Q: The target is RNA polymerase subunit sigma-24, possibly just one domain of it: MSDFAQDLTLQIPRLRRYARALTHDSAWADDLVQDTMERALGRRWLFRADSNLIAWLFTMLHRLYLNDVSSHRMARAVSEDSAPELASSGDMATQLDLRRALAQLNPEHRAVIVLIGLEQLSYKEAATILDVPIGTVMSRLMRGREKLRALLSGETEGLAAAATPFLTRIK

The starting design is a minibinder of 64 residues: MAHDDRVLIILIKRYSGLPQDIIDEIVEKAKENPDDGKNIIREQAPDNPASVRILQLLMFLFVP

Co-folded model of the target and the binder:
Amino acid sequence: MSDFAQDLTLQIPRLRRYARALTHDSAWADDLVQDTMERALGRRWLFRADSNLIAWLFTMLHRLYLNDVSSHRMARAVSEDSAPELASSGDMATQLDLRRALAQLNPEHRAVIVLIGLEQLSYKEAATILDVPIGTVMSRLMRGREKLRALLSGETEGLAAAATPFLTRIK
Amino acid sequence: MAHDDRVLIILIKRYSGLPQDIIDEIVEKAKENPDDGKNIIREQAPDNPASVRILQLLMFLFVP
């Protein structure tokens, strides 16, 4: 009993990262994580001990997210997402830059980048979680990688340009 | 190819603070075998799991 609940609790940071990638809204993401945990506890007999717990939880979370989207509310959430979010603790400036770049991806590309690139899931697991063909995962990944590489390359070009003397800009 | 390598090296330095020779080794090994690059990252940053995930994402983005 408590072993399963402990195993779920260990997954909360990973669930939260994915939920934030989907929603771009901390309160909505926290609600999704809580709902996922409650649902997982109520359905523990469906989880096979030899399967991947985090992938099973991501599938539940993604389903709950889609239900929320289909119900209503995206117009209000989009309006609030236009406001800049303040950075939090840790490597604050560095994490903010990557987070800002991720935020510029469309949600479908961001989801596959997070699941595969950050959370290290397989293409097959991501396809199951997202309920799309594996070819769709691969195309979203390709496009998401391309966009995110370009955004991050612009960041390093700004760092390199800081070494350029501003005297070159005026005669 | 050399451009993506330079971008990757700058970002790894920014997110990890690792010495340049270690960064160069990570990038070189990752091109040969991605698992070797991941192993060096884990060895060099054992106390910073968030940095490990970020570095792995950067390698995923910039190493073919």

Where do the two meet?

A: On a mostly helical surface of the target, where the nonpolar L98, I116, L118, L141, L148 and L152 lie among charged groups such as D97, R145 and R149. The binder lays helices 1 and 4 against it, and helix 3 reaches target Q120. Every structure and binding outcome described here is a computational prediction, and none comes from an assay.

Q: The first trial is F60→I. In binder helix 4, F60 rests against target I116, G117, L141 and R145, and its backbone hydrogen-bonds to R145. How does the swap fare?

A: It ranks worse than the start, which remains the running best. No reliable bound arrangement emerges, so there are no new contacts to read. Isoleucine is shorter and branches near the backbone, and may be unable to reach across the patch that the ring covers.

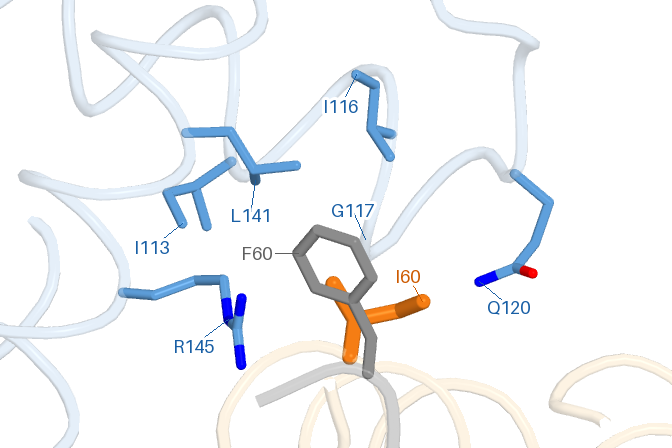
F60→I, with the old side chain gray, the new one orange, and target I113, I116, G117, Q120, L141 and R145 blue. Here and below, any dashes link polar atoms that lie close in one sampled model; the text counts only contacts that most of the models share.

Q: Binder F62, on the same helix, lies against target R149 and L152. What does F62→S do?

A: Predicted affinity falls sharply, and F62 stays. The binder cannot be placed with confidence. A small, polar serine probably cannot replace a ring that covers both a leucine and the hydrocarbon stem of an arginine.

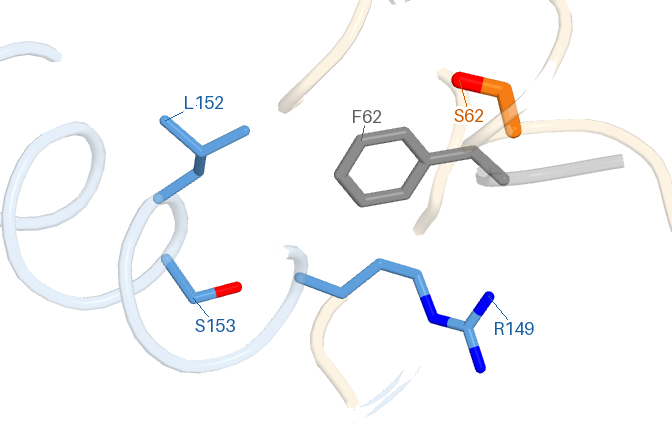
F62→S beside target R149, L152 and S153.

Q: In helix 1, binder L11 touches target L152 and T156. What about L11→R?

A: Computed binding goes down, so the swap is dropped. The bound position is again uncertain, but a long, charged side chain plausibly suits the nonpolar surface of target L152 poorly.

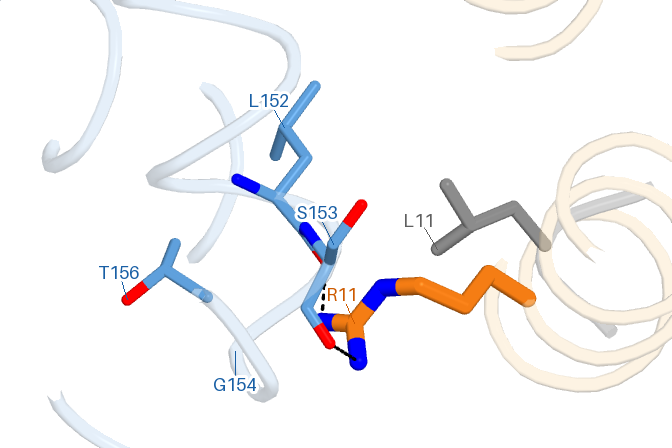
L11→R near target L152, S153, G154 and T156.

Q: Binder L61, in helix 4, leans on target R145 and L148, with a backbone hydrogen bond to R149. How does L61→I compare?

A: It is superior by the score and becomes the running best. I61 keeps target L148 and the backbone bond but leaves R145. Elsewhere, binder H3 gains a hydrogen bond to target S153, binder D4 forms a salt bridge with target R149, and binder L58 takes over from Y15 in packing against target L98. The branched side chain may seat the binder a little differently, spreading the benefit over both helices.

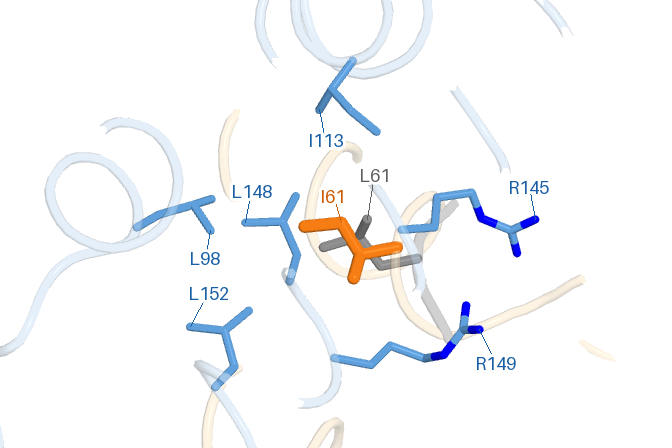
L61→I among target L98, I113, R145, L148, R149 and L152.

Q: With I61 carried forward, binder F60 still spans target I116, G117, L141 and R145. What happens with F60→Q?

A: Predicted binding is greatly reduced, and F60 is retained. Glutamine touches and hydrogen-bonds to target R145 but gives up the rest of the patch. Binder H3, I10 and L58 also lose contacts, although binder Q56 gains a hydrogen bond to target Q120. Polar bonds appear to be a poor trade for nonpolar coverage here.

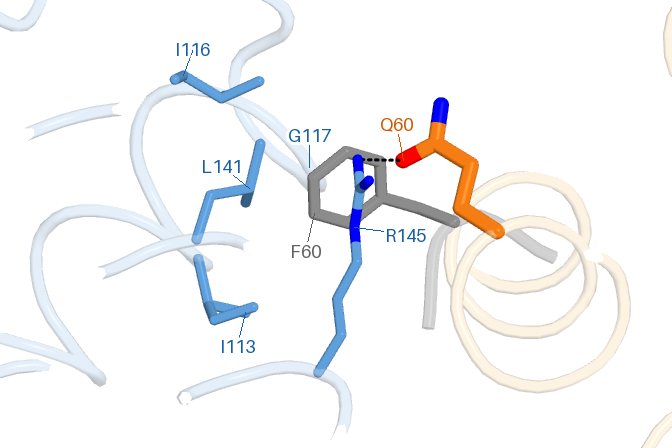
F60→Q facing target I113, I116, G117, L141 and R145.

Q: Binder I54, in helix 4, sits against target L98. How does I54→S rank?

A: About level with the running best, which stays as it is. Serine only grazes target L98, suggesting that the isoleucine's contact contributes little.

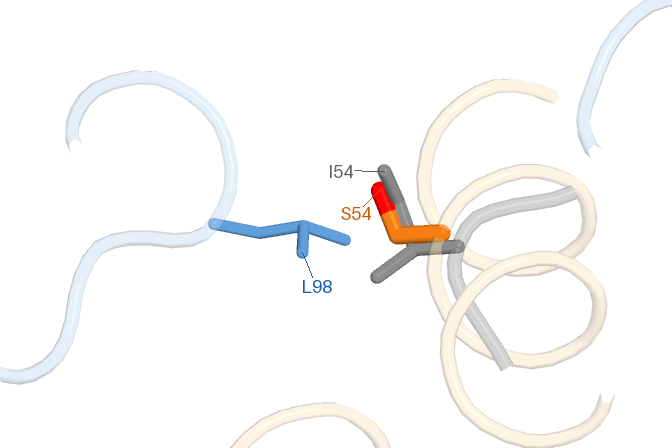
I54→S next to target L98.

Q: What comes of L11→T, where the binder's leucine meets target L152 and T156?

A: It is inferior by the score and is set aside. Threonine loses target L152 and only brushes T156, and the bond from binder H3 to target S153 disappears. Since a neutral residue also does worse, charge cannot be the whole story at this position; leucine's nonpolar reach likely matters.

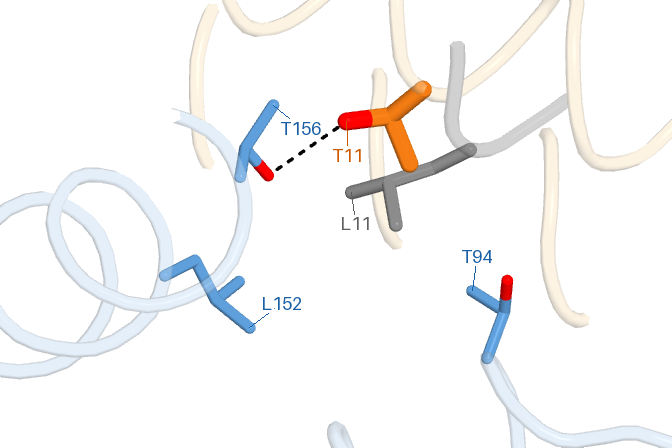
L11→T with target T94, L152 and T156.

Q: Binder K38, in helix 3, hydrogen-bonds to target Q120. What follows from K38→N?

A: Predicted binding is essentially unchanged, and the running best keeps K38. The shorter asparagine makes no lasting contact with the target. The lysine's bond may be worth little because water can satisfy both partners instead.

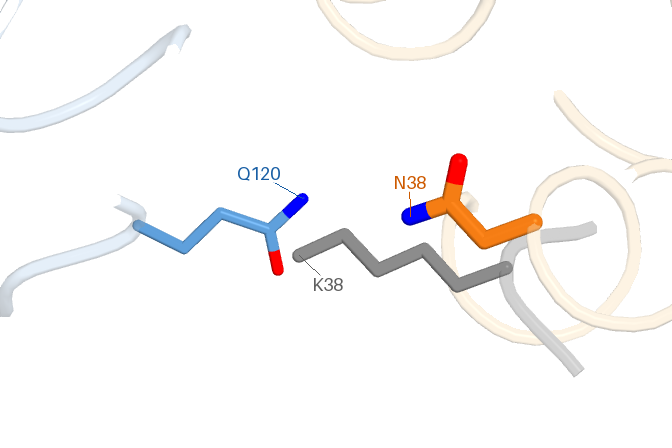
K38→N and target Q120.

Q: Binder L57, in helix 4, nestles against target L98, G117 and L118. And L57→S?

A: Predicted affinity falls, so leucine stays. Serine retains only target L118, and binder L58 loses its contact with target L98. Unlike I54, binder L57 bridges several nonpolar residues, which may be why serine costs more here.

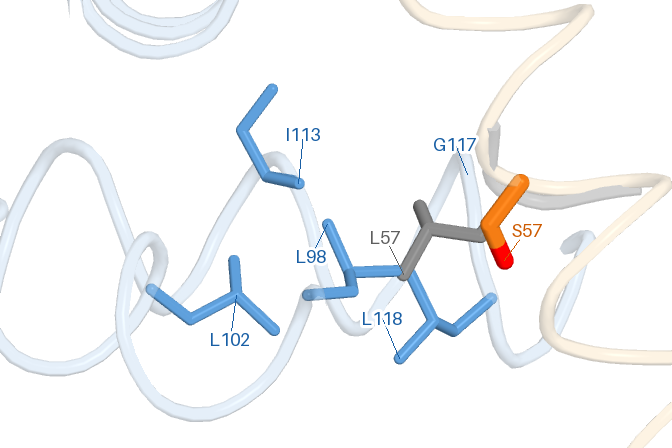
L57→S amid target L98, L102, I113, G117 and L118.

Q: F62→W enlarges the binder ring that covers target R149 and L152. What is the result?

A: It ranks worse and is not kept. Tryptophan touches the same residues, but binder H3 and D4 lose their links to target S153 and R149. The larger ring may nudge helix 1 out of place. Together with the serine result, this suggests a spot sized for phenylalanine.

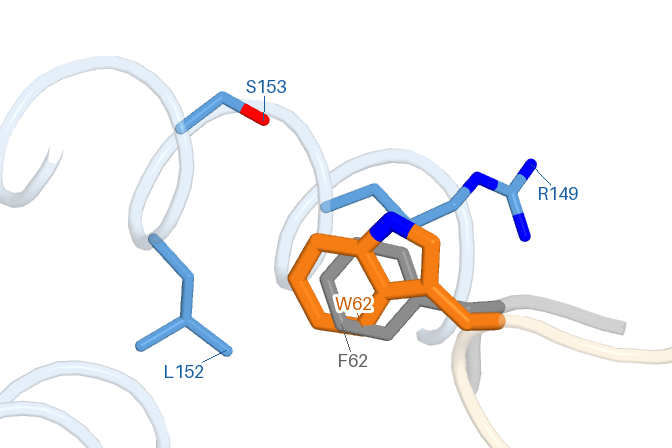
F62→W alongside target R149, L152 and S153.

Q: How about L11→A, replacing the binder leucine that rests on target L152 and T156?

A: Computed binding goes down, and L11 remains. Alanine loses both contacts and just skims target L96. It favors helices, so the likely problem is missing nonpolar bulk. Arginine, threonine and alanine all seem unable to reproduce leucine's fit.

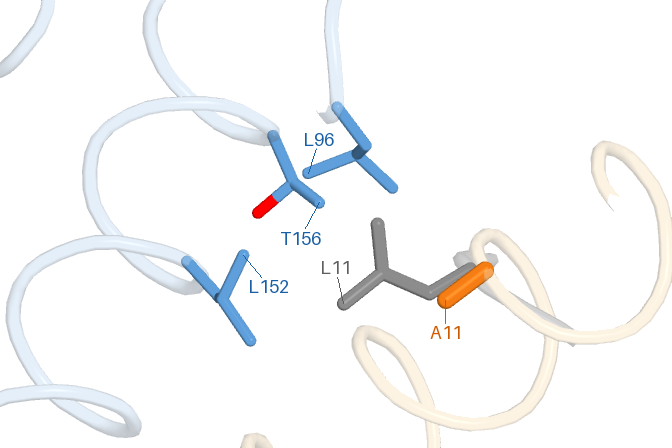
L11→A near target L96, L152 and T156.

Q: Binder M59 is in helix 4 but has no consistent contact with the target. What does M59→L bring?

A: Predicted affinity rises, making this the running best, with both L59 and I61. Leucine has no stable target contact either, yet binder F60 now reaches target I113, and binder I61 reaches target L152. The effect looks indirect, perhaps through steadier positioning of helix 4.

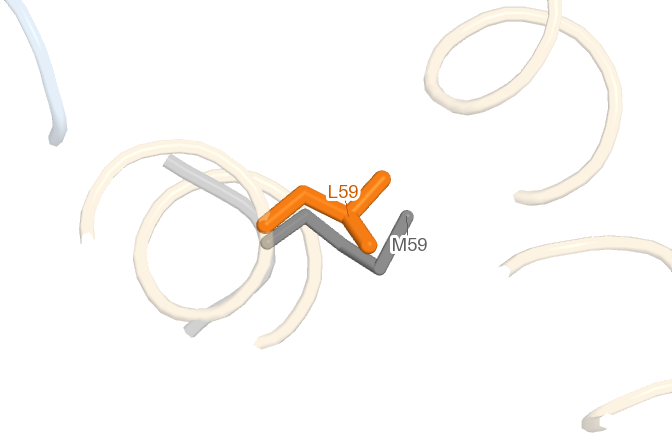
M59→L, with no target residue near enough to draw.

Q: Binder F60 now covers target I113, I116, G117, L141 and R145. Where does F60→M land?

A: It ranks about the same, so F60 is carried on. Methionine keeps the backbone bond to target R145 and all of that patch except I116, while binder I61 loses target L152. A long, flexible, nonpolar chain can apparently stand in for the ring, whereas isoleucine may be too short and glutamine too polar.

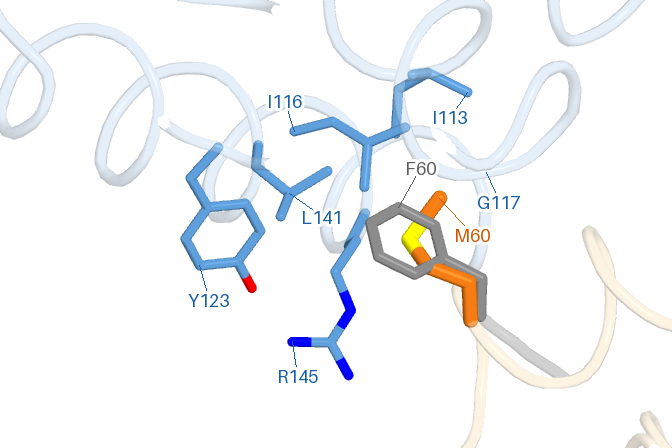
F60→M among target I113, I116, G117, Y123, L141 and R145.

Q: In the running best, binder L58 in helix 4 has no persistent target contact. What about L58→F?

A: Computed binding holds roughly steady, and the swap is not adopted. The ring reaches target L98 and L152, and binder R14 and Q56 gain hydrogen bonds to target T94 and Q120, respectively. However, binder F60 loses target I113 and binder I61 loses target L152, so gains and losses may cancel.

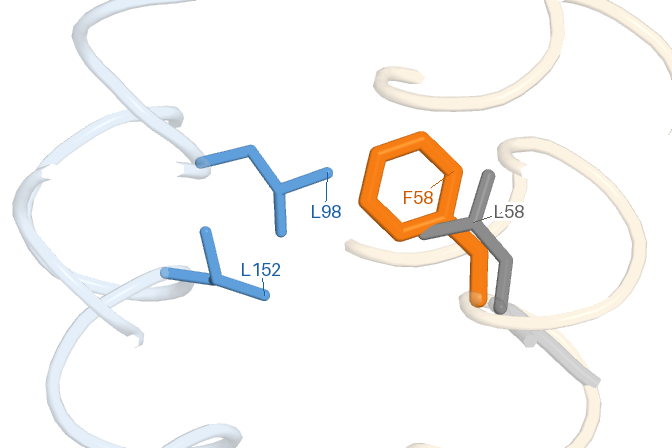
L58→F beside target L98 and L152.

Q: Binder S51, also in helix 4, likewise lacks a stable target contact. How does S51→L do?

A: Predicted binding is improved, and L51 joins L59 and I61 in the running best. Leucine forms no lasting contact with the target, so the contacts do not explain the result. It favors helices more than serine does, which could help the binder hold its shape.

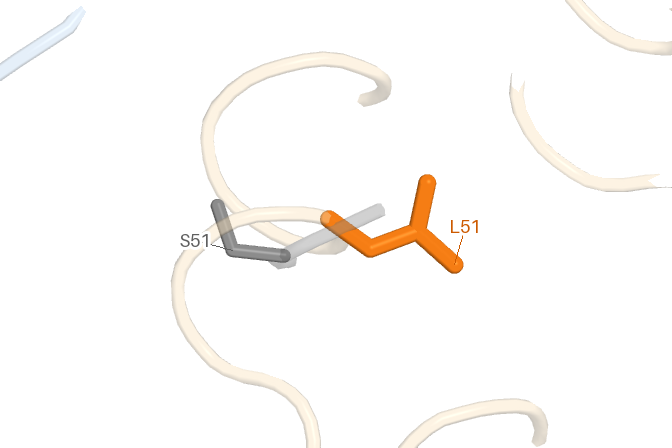
S51→L, with no target residue close enough to show.

Q: In this new background, binder I54 only grazes target L98. What does I54→S do here?

A: Predicted binding is again about unchanged, and I54 stays. Serine lies against target Q95, binder Y15 regains its packing with target L98, and binder Q56 hydrogen-bonds to target Q120. Two similar outcomes in different backgrounds suggest that this position does not need a large nonpolar side chain.

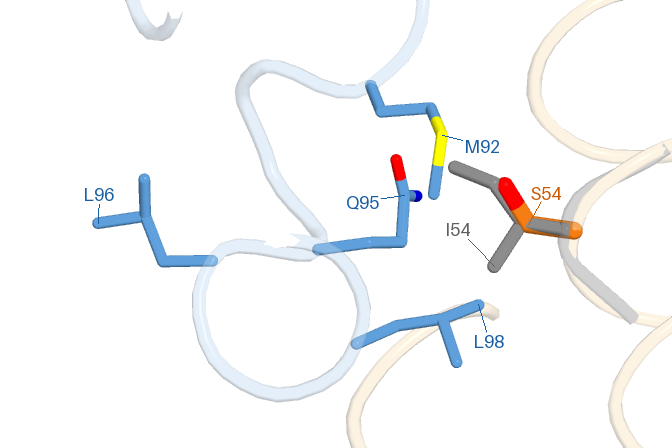
I54→S with target M92, Q95, L96 and L98.

Q: Which design ranks best overall?

A: The one carrying S51→L + M59→L + L61→I: MAHDDRVLIILIKRYSGLPQDIIDEIVEKAKENPDDGKNIIREQAPDNPALVRILQLLLFIFVP

It ranks far better than the start, and its interface is predicted with confidence. All three swaps lie in helix 4, but only I61 touches the target consistently.

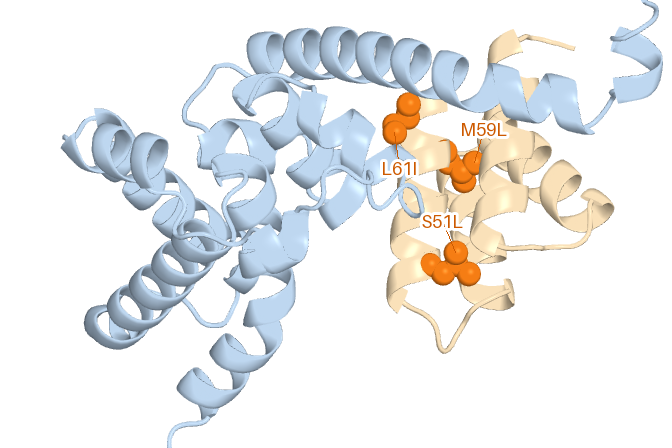
The whole final complex, with the target pale blue, the binder pale orange and the side chains that differ from the start as orange spheres.

Q: So what does this target want from a binder?

A: The predictions favor a closely fitted nonpolar face on helix 4. That means leucine at binder position 57 against target L98, G117 and L118; phenylalanine or methionine at 60 across target G117, L141 and R145; isoleucine at 61 against target L148; and phenylalanine at 62 over target R149 and L152. In helix 1, they favor leucine at 11 against target L152 and T156.

Around that core, the modelled binder offers backbone hydrogen bonds to target R145 and R149, and its D4 and R14 form salt bridges with target R149 and D97, though no trial isolates these links. Leucines at binder positions 51 and 59 seem to help indirectly, while 38, 54 and 58 tolerate the swaps tried.

The predictions argue against small or polar replacements in the core, arginine at binder position 11, isoleucine at 60 and tryptophan at 62. Nonpolar character appears to pay off at these positions only when the side chain also has a suitable length and shape.